Designing a minibinder for pyridoxamine 5'-phosphate oxidase

The target is pyridoxamine 5'-phosphate oxidase: MMRDAEKTIGNLIDKQGVSYIASISEDGFPNIKAMLPPRKRIGIKEFYFTTNTSSMRAAQYRKNPNASIYFCDKRFFRGVMLVGSMEVLEDSENKEMIWREGDTMYYPLGVTDPDYCVLKFVATSGRYYSNFKSETFEIN

Starting binder: DNFLFEEFSEEAAQGENHLYLLFYAYAIARQRGISREDFLEQFHAFLASYGVDISDDLDDLDYMLENADKNEEFLKSLLQ

Folding the sequences together gives this model.
């Protein structure tokens, strides 16, 4: 049982150097990919990631937006899964919002690189593992 | 006689298993009559002295220890 889900989960997420995202393949199997940390979050409700527009993940989310994201804290054996939907965004406003100068290493044409897109995750619920126990919670 | 972590090494602070350290040291702290609040202050200071920052985790750790207080058998098992 968490005293303050947004604080506890947000603090956990902010400490992780890796995010895990899950998508559904066309034949219905879960796919998981390690990602950089979210470029931006709003509480524990919205999360923004960068990815390649041409990626298998972007294609899978366009067909099926059902998604989860996961963060793992090995230090204290804690973890959180957030469940929700993923939107692939290619508009200049979202791309500029989370762009960082070093990203030209991944997207050589800069913020307007056609192979740069934004993944916006919107959470509706989650499951928190701590103290060898799991707890499901809602995110409004 | 108030600083529990005089007996603990840098290796304990830098290890990957902070959860075990938390519960093991807490079990010892309880035997010595150290309060949960005082224990967490010492645990925080110990890890900080070796560059491990847990300030944003303290509220959840306090909650874990509060729950551990309700499981004497678990805590005793760590001291065997």
């Amino acid at each position: 049982m968490m005293r303050d889900a947004e604080k506890t989960i947000g603090n956990l997420i902010d400490k992780q150097g890796v995010s895990y995202i899950a998508s559904i393949s066309e034949d219905g199997f879960p796919n998981i990919k390690a990602m950089l940390p979210p470029r931006k979050r709003i509480g524990i409700k919205e999360f923004y990631f960068t990815t390649n527009t041409s990626s298998m993940r972007a294609a899978q989310y366009r067909k099926n937006p059902n998604a989860s994201i996961y963060f793992c804290d090995k230090r204290f054996f804690r973890g959180v899964m957030l469940v929700g939907s993923m939107e692939v965004l290619e508009d200049s406003e979202n791309k500029e919002m989370i762009w960082r100068e070093g990203d030209t290493m991944y997207y050589p044409l800069g913020v307007t690189d056609p192979d740069y897109c934004v993944l916006k995750f919107v959470a509706t619920s989650g499951r928190y593992y701590s103290n060898f126990k799991s707890e499901t919670f809602e995110i409004n | 006689d108030n600083f529990l972590f005089e007996e603990f090494s840098e290796e304990a602070a830098q290890g990957e298993n902070h959860l075990y350290l938390l519960f093991y040291a807490y079990a010892i702290a309880r035997q010595r009559g150290i309060s949960r609040e005082d224990f967490l202050e010492q645990f925080h200071a110990f890890l900080a002295s070796y560059g491990v920052d847990i300030s944003d985790d303290l509220d959840d750790l306090d909650y874990m220890l509060e729950n551990a207080d309700k499981n004497e058998e678990f805590l005793k098992s760590l001291l065997q």

Every structure and outcome here is a computed view of the interface, not a laboratory measurement.

1. What does N17D+L19K do to the starting binder? Result: computed binding goes down, and the start remains the incumbent. Binder N17 only grazes target R75, but L19 shares a backbone hydrogen bond with it and rests against target F76, F77 and F132. The candidate has no reliable pose, perhaps because a charged lysine suits that aromatic patch poorly.

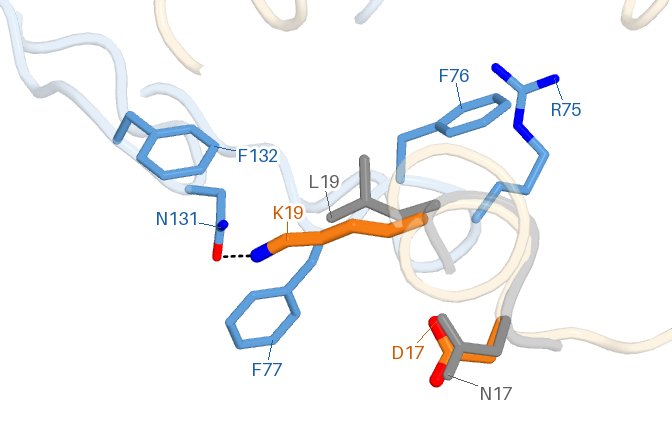
L19K and N17D near target R75, F76, F77 and F132, with old side chains gray, new ones orange and target residues blue. These views use one predicted model apiece and draw its polar contacts as dashes; the description keeps to bonds found in a majority of the models.

2. How does D57Y+Y63M fare? Result: the calculation disfavors it. Binder D57 forms salt bridges with target R75 and R78, while binder Y63 hydrogen-bonds to the backbone of target M1. The replacements remove the charge and hydroxyl involved, and either loss might explain the candidate's uncertain placement.

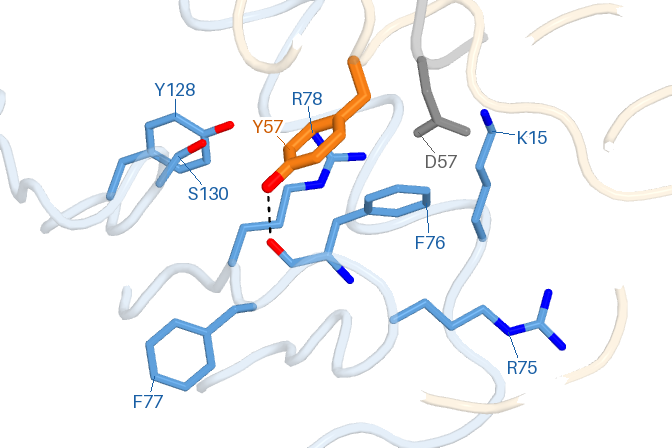
D57Y beside target K15, R75, F76 and R78.

3. What about F23K+D53K+D56R? Result: it is predicted to diminish binding. In the incumbent, F23 brushes target N131 and F132, while the backbones of D53 and D56 hydrogen-bond to target K15 and N11. No dependable pose emerges afterward; added positive charge plausibly suits this lysine- and arginine-rich surface badly.

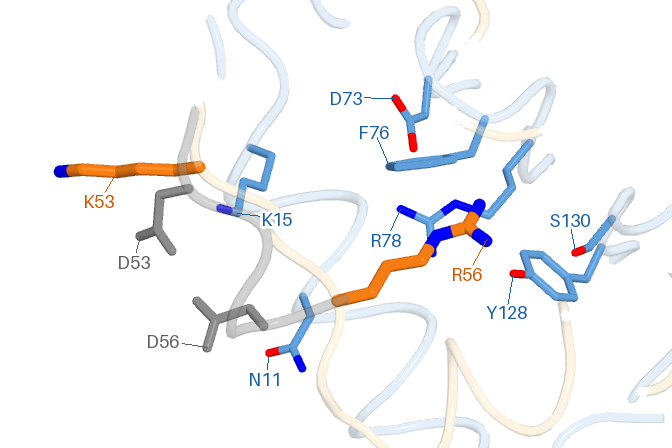
D56R and D53K, laid onto the earlier design's pose, near target N11, K15 and R78.

4. Does H18W+N67E change the picture? Result: computed binding goes up, making this the incumbent. Binder W18 keeps histidine's contacts with target R75 and F76, using a larger ring. Binder N67 scarcely reaches target N131, whereas E67 forms a salt bridge with target K133. Binder N17 gains a hydrogen bond to the backbone of target K74, though binder M64 leaves target R78. Either replacement could be responsible.

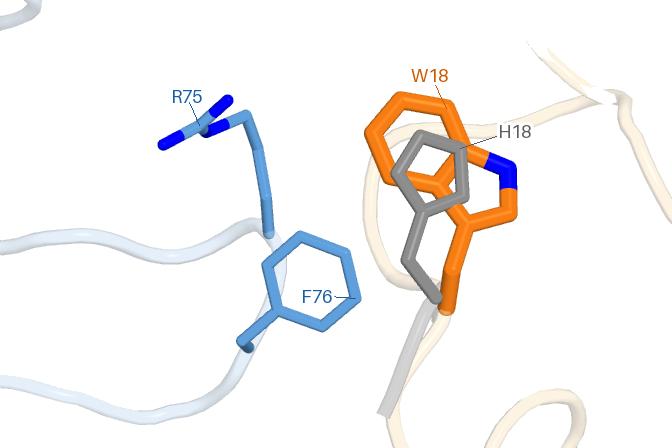
H18W beside target R75 and F76.

5. What follows from F43I+L47K+D59E? Result: computed binding drops sharply. In the incumbent, F43 lies against target F76, D59 pairs with target R3, and L47 has no steady target contact. The candidate cannot be placed confidently. Lost aromatic packing is one possible cause, but the three effects cannot be separated.

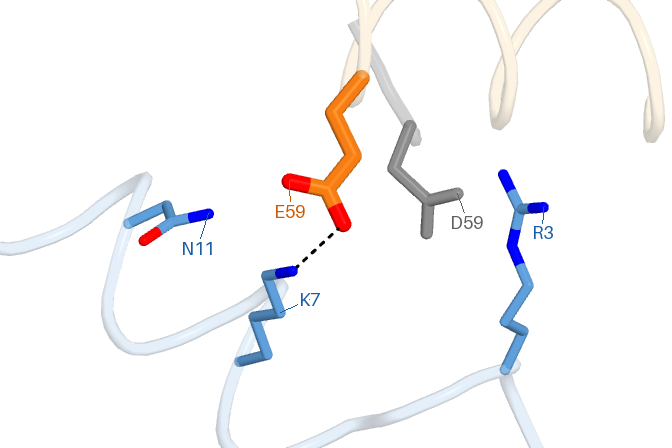
D59E near target R3, K7 and N11.

6. How does W18M+D60N compare? Result: it is strongly disfavored by the calculation. Binder W18 sits against target R75 and F76, and binder D60 engages target T8, R78 and Y128. A ring and a charge disappear together, and without a trustworthy new pose neither can take the blame alone.

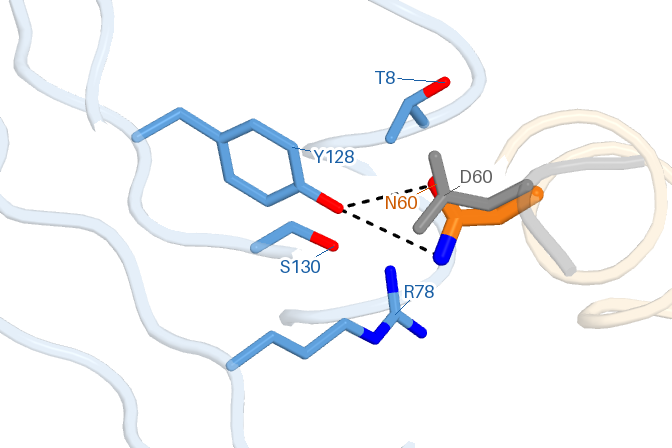
D60N near target T8, R78 and Y128.

7. What happens with E37A+Y63E? Result: it is predicted to boost binding and becomes the incumbent. Binder position 37 has no steady target contact either way. Binder E63 trades tyrosine's contacts with target M1 for packing against M2 and hydrogen bonds to T8 and the R3 backbone; an acid plausibly suits the neighborhood of that arginine. Binder L22 and M64 gain contact with target F76 as binder I54 loses it, and binder D56 releases target N11.

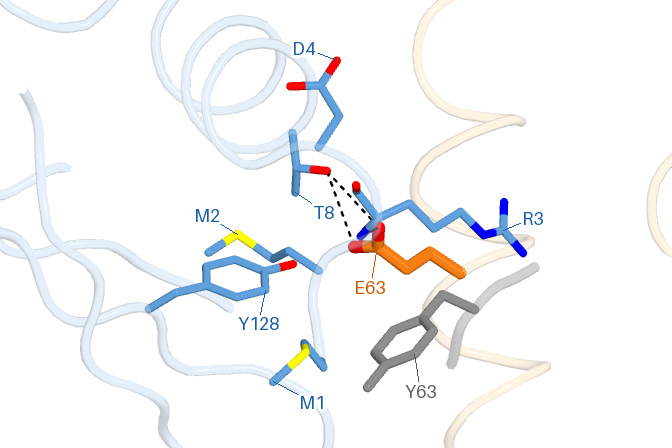
Y63E among target M1, M2, R3 and T8.

8. Where does F5K+F23L+N71H lead? Result: computed binding rises greatly, and all three replacements carry forward. Binder L23 and H71 both settle against target F132, which F23 only skimmed and N71 did not steadily touch. Binder L19 shifts from target F132 to N131, and binder I54 regains target F76. Position 5 makes no steady contact, so fuller enclosure of F132 is a likely, though unisolated, explanation.

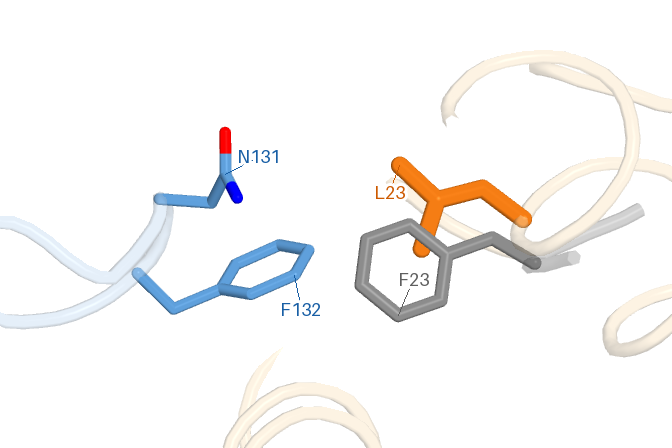
F23L beside target N131 and F132.

9. Does S9G+Q14K matter? Result: computed binding goes down. Neither binder loop position touches the target steadily, before or after. Binder N17 does lose its hydrogen bond to target K74, suggesting an indirect effect on loop shape.

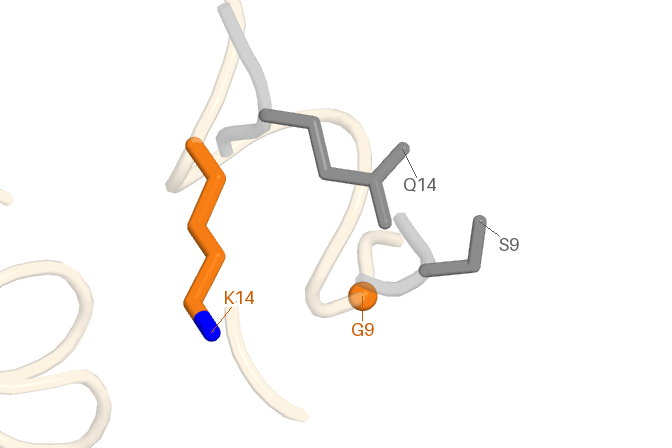
S9G and Q14K, with no target residue close enough to draw.

10. What comes of L23D+A68L? Result: it is predicted to diminish binding greatly. Binder L23 and A68 both contact target F132 in the incumbent, while the candidate finds no reliable pose. Aspartate may be costly to bury against a phenyl ring, and leucine may overfill alanine's space.

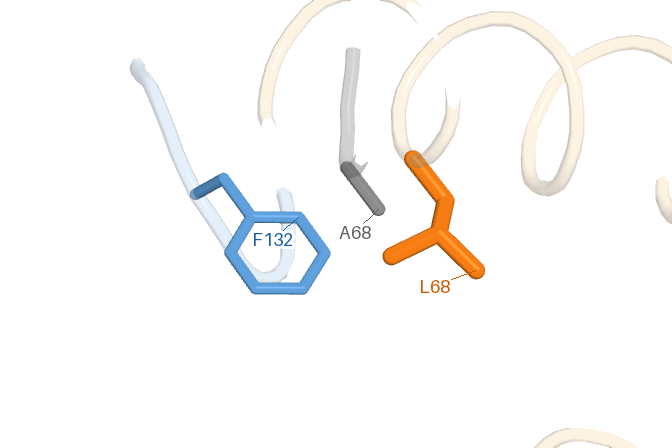
A68L beside target F132.

11. And L19M+E67M? Result: the calculation strongly disfavors it. Binder M19 keeps all of leucine's contacts, while M67 retains target F132 but loses K133. Binder D60 switches its hydrogen bond from target T8 to Y128. Losing an acid near lysine may matter, but these modest shifts do not fully explain so large a drop.

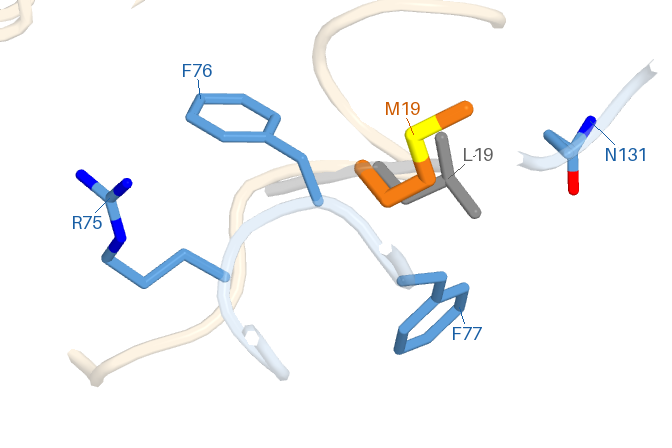
L19M near target R75, F76, F77 and N131.

12. How does L61F+M64I turn out? Result: computed binding falls steeply. Binder L61 nestles against target F76, and binder M64 against target R78 and F132. Both replacements are hydrophobic, yet the pose becomes uncertain, suggesting that extra bulk or branching fits poorly here.

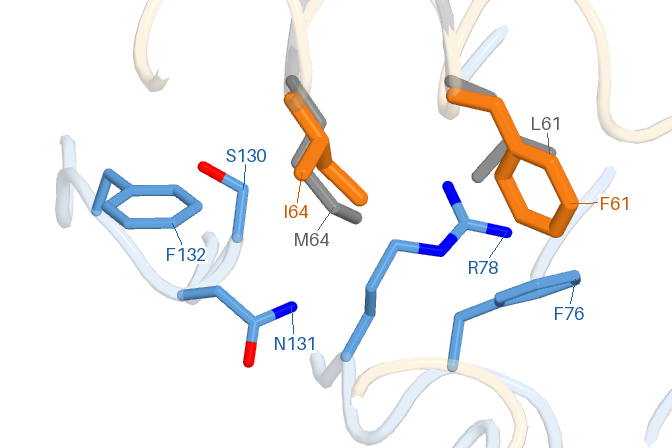
M64I and L61F, laid onto the earlier design's pose, near target F76, R78 and F132.

13. What is the effect of F46Y+D60A? Result: computed binding is about unchanged, and the incumbent stays. Binder position 46 makes no steady contact, and A60 gives up aspartate's hydrogen bond to target T8 and salt bridge to R78. Other acids may compensate: binder E63 pairs with target R3, and binder D57 takes over target K15 from D56.

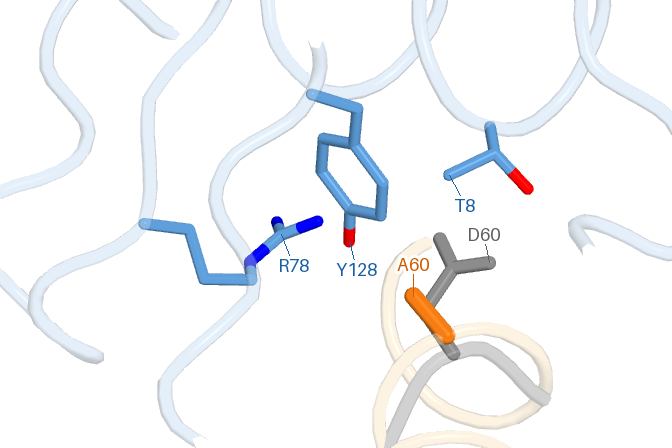
D60A near target T8, R78 and Y128.

14. What does Q14K+F46Y+K76E bring? Result: computed binding goes far down. None of these binder positions contacts the target steadily, yet binder N17 loses target K74 and binder I54 loses target F76. Candidate 9 shares Q14K and the first loss, which casts suspicion on that lysine without isolating it.

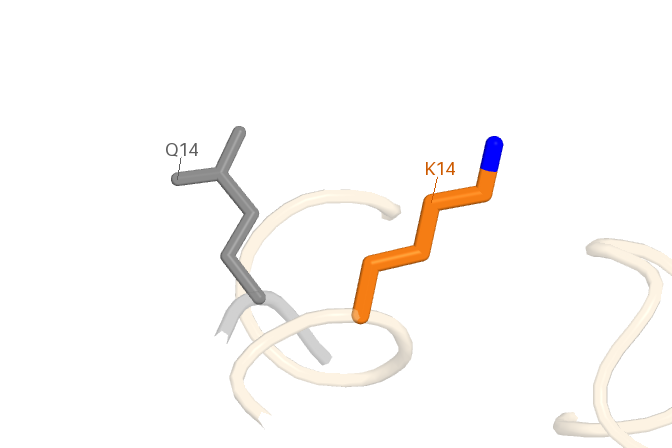
Q14K, with no target residue near enough to show.

15. How about W18R+F43L? Result: it is heavily disfavored by the calculation. Binder R18 keeps the backbone hydrogen bond to target R75 but no longer packs against it, possibly through charge repulsion. Target F76 loses binder positions 43, 22 and 54, suggesting a loosened pocket, and binder N17 lets go of target K74.

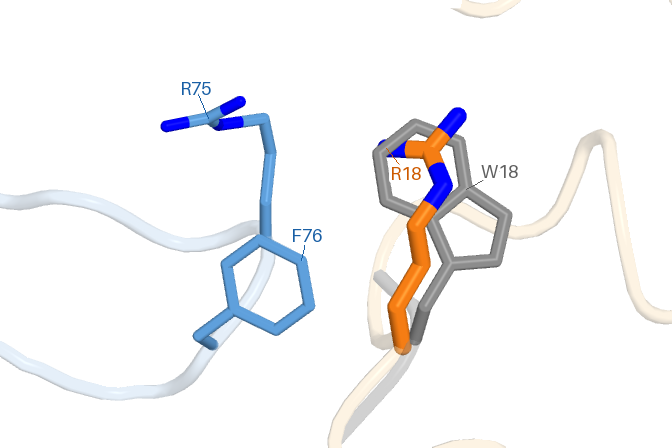
W18R beside target R75 and F76.

16. What does S9G+D60A yield? Result: the calculation favors it, and it becomes the incumbent. Binder G9, like serine, has no steady target contact, and A60 again sheds aspartate's polar bonds. Binder E63 gains a salt bridge with target R3, while binder D56 loses one with target K15. Neither replacement brought a gain with its earlier partner, and the contacts do not explain why this pairing does.

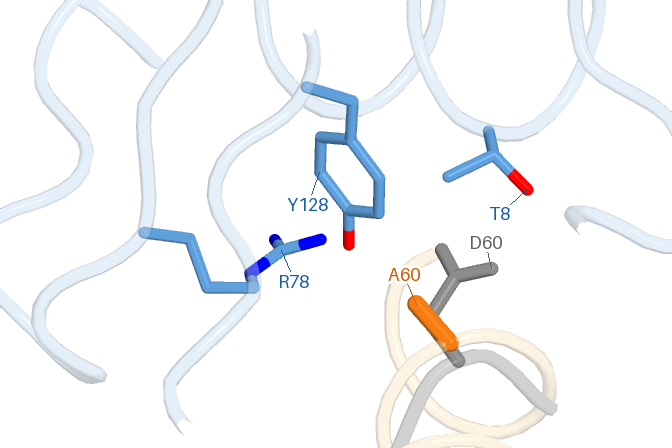
D60A alongside target T8, R78 and Y128.

17. How does D59F+A60P perform? Result: it is predicted to diminish binding severely. Binder D59 forms a salt bridge with target K7, while binder A60 touches the target only lightly. Phenylalanine cannot keep that bridge and proline probably disrupts the helix; no dependable pose remains.

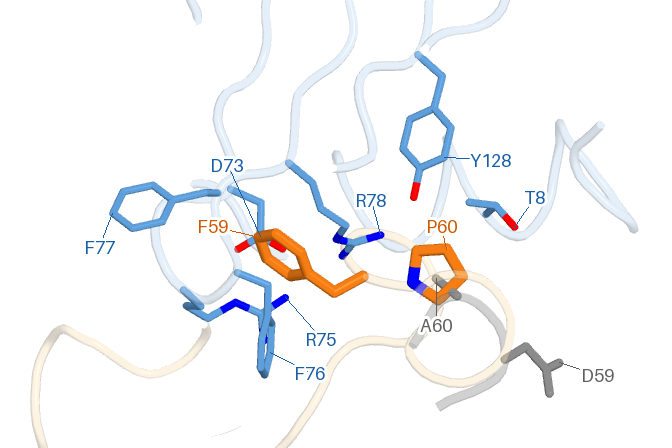
D59F and A60P, laid onto the earlier design's pose, near target T8, R78 and Y128.

The best design is candidate 16, which carries F5K+S9G+H18W+F23L+E37A+D60A+Y63E+N67E+N71H. Its interface is confidently modelled, and its computed binding is far above the start's.

Final binder: DNFLKEEFGEEAAQGENWLYLLLYAYAIARQRGISRADFLEQFHAFLASYGVDISDDLDALDEMLEEADKHEEFLKSLLQ

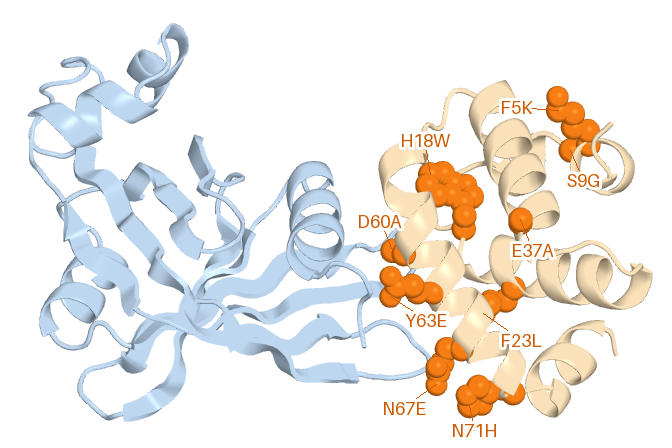
The final complex, with the target pale blue, the binder pale orange and side chains that differ from the start as orange spheres.

The predictions favor a binder that encloses two target phenylalanines. Target F76 takes aromatic side chains at binder positions 18 and 43, with aliphatic L19, L22, I54 and L61 around it. Target F132 takes binder L23, M64, a small A68, and the rings of H71 and F74. Beside these pockets, binder N17, W18 and L19 hydrogen-bond to the target backbone at K74 and R75.

Around that core, the predictions favor binder acids: D57 facing target R75 and R78, D59 facing K7, D62, E63 and E66 facing R3, and E67 near K133. Binder position 60 can manage with alanine.

Because replacements always come in groups, the warnings are inferences. The calculation tends to disfavor charges within the hydrophobic pockets, bulkier or reshaped side chains at binder positions 43, 61, 64 and 68, proline in the interface helix, and added positive charge facing the target or at loop position 14.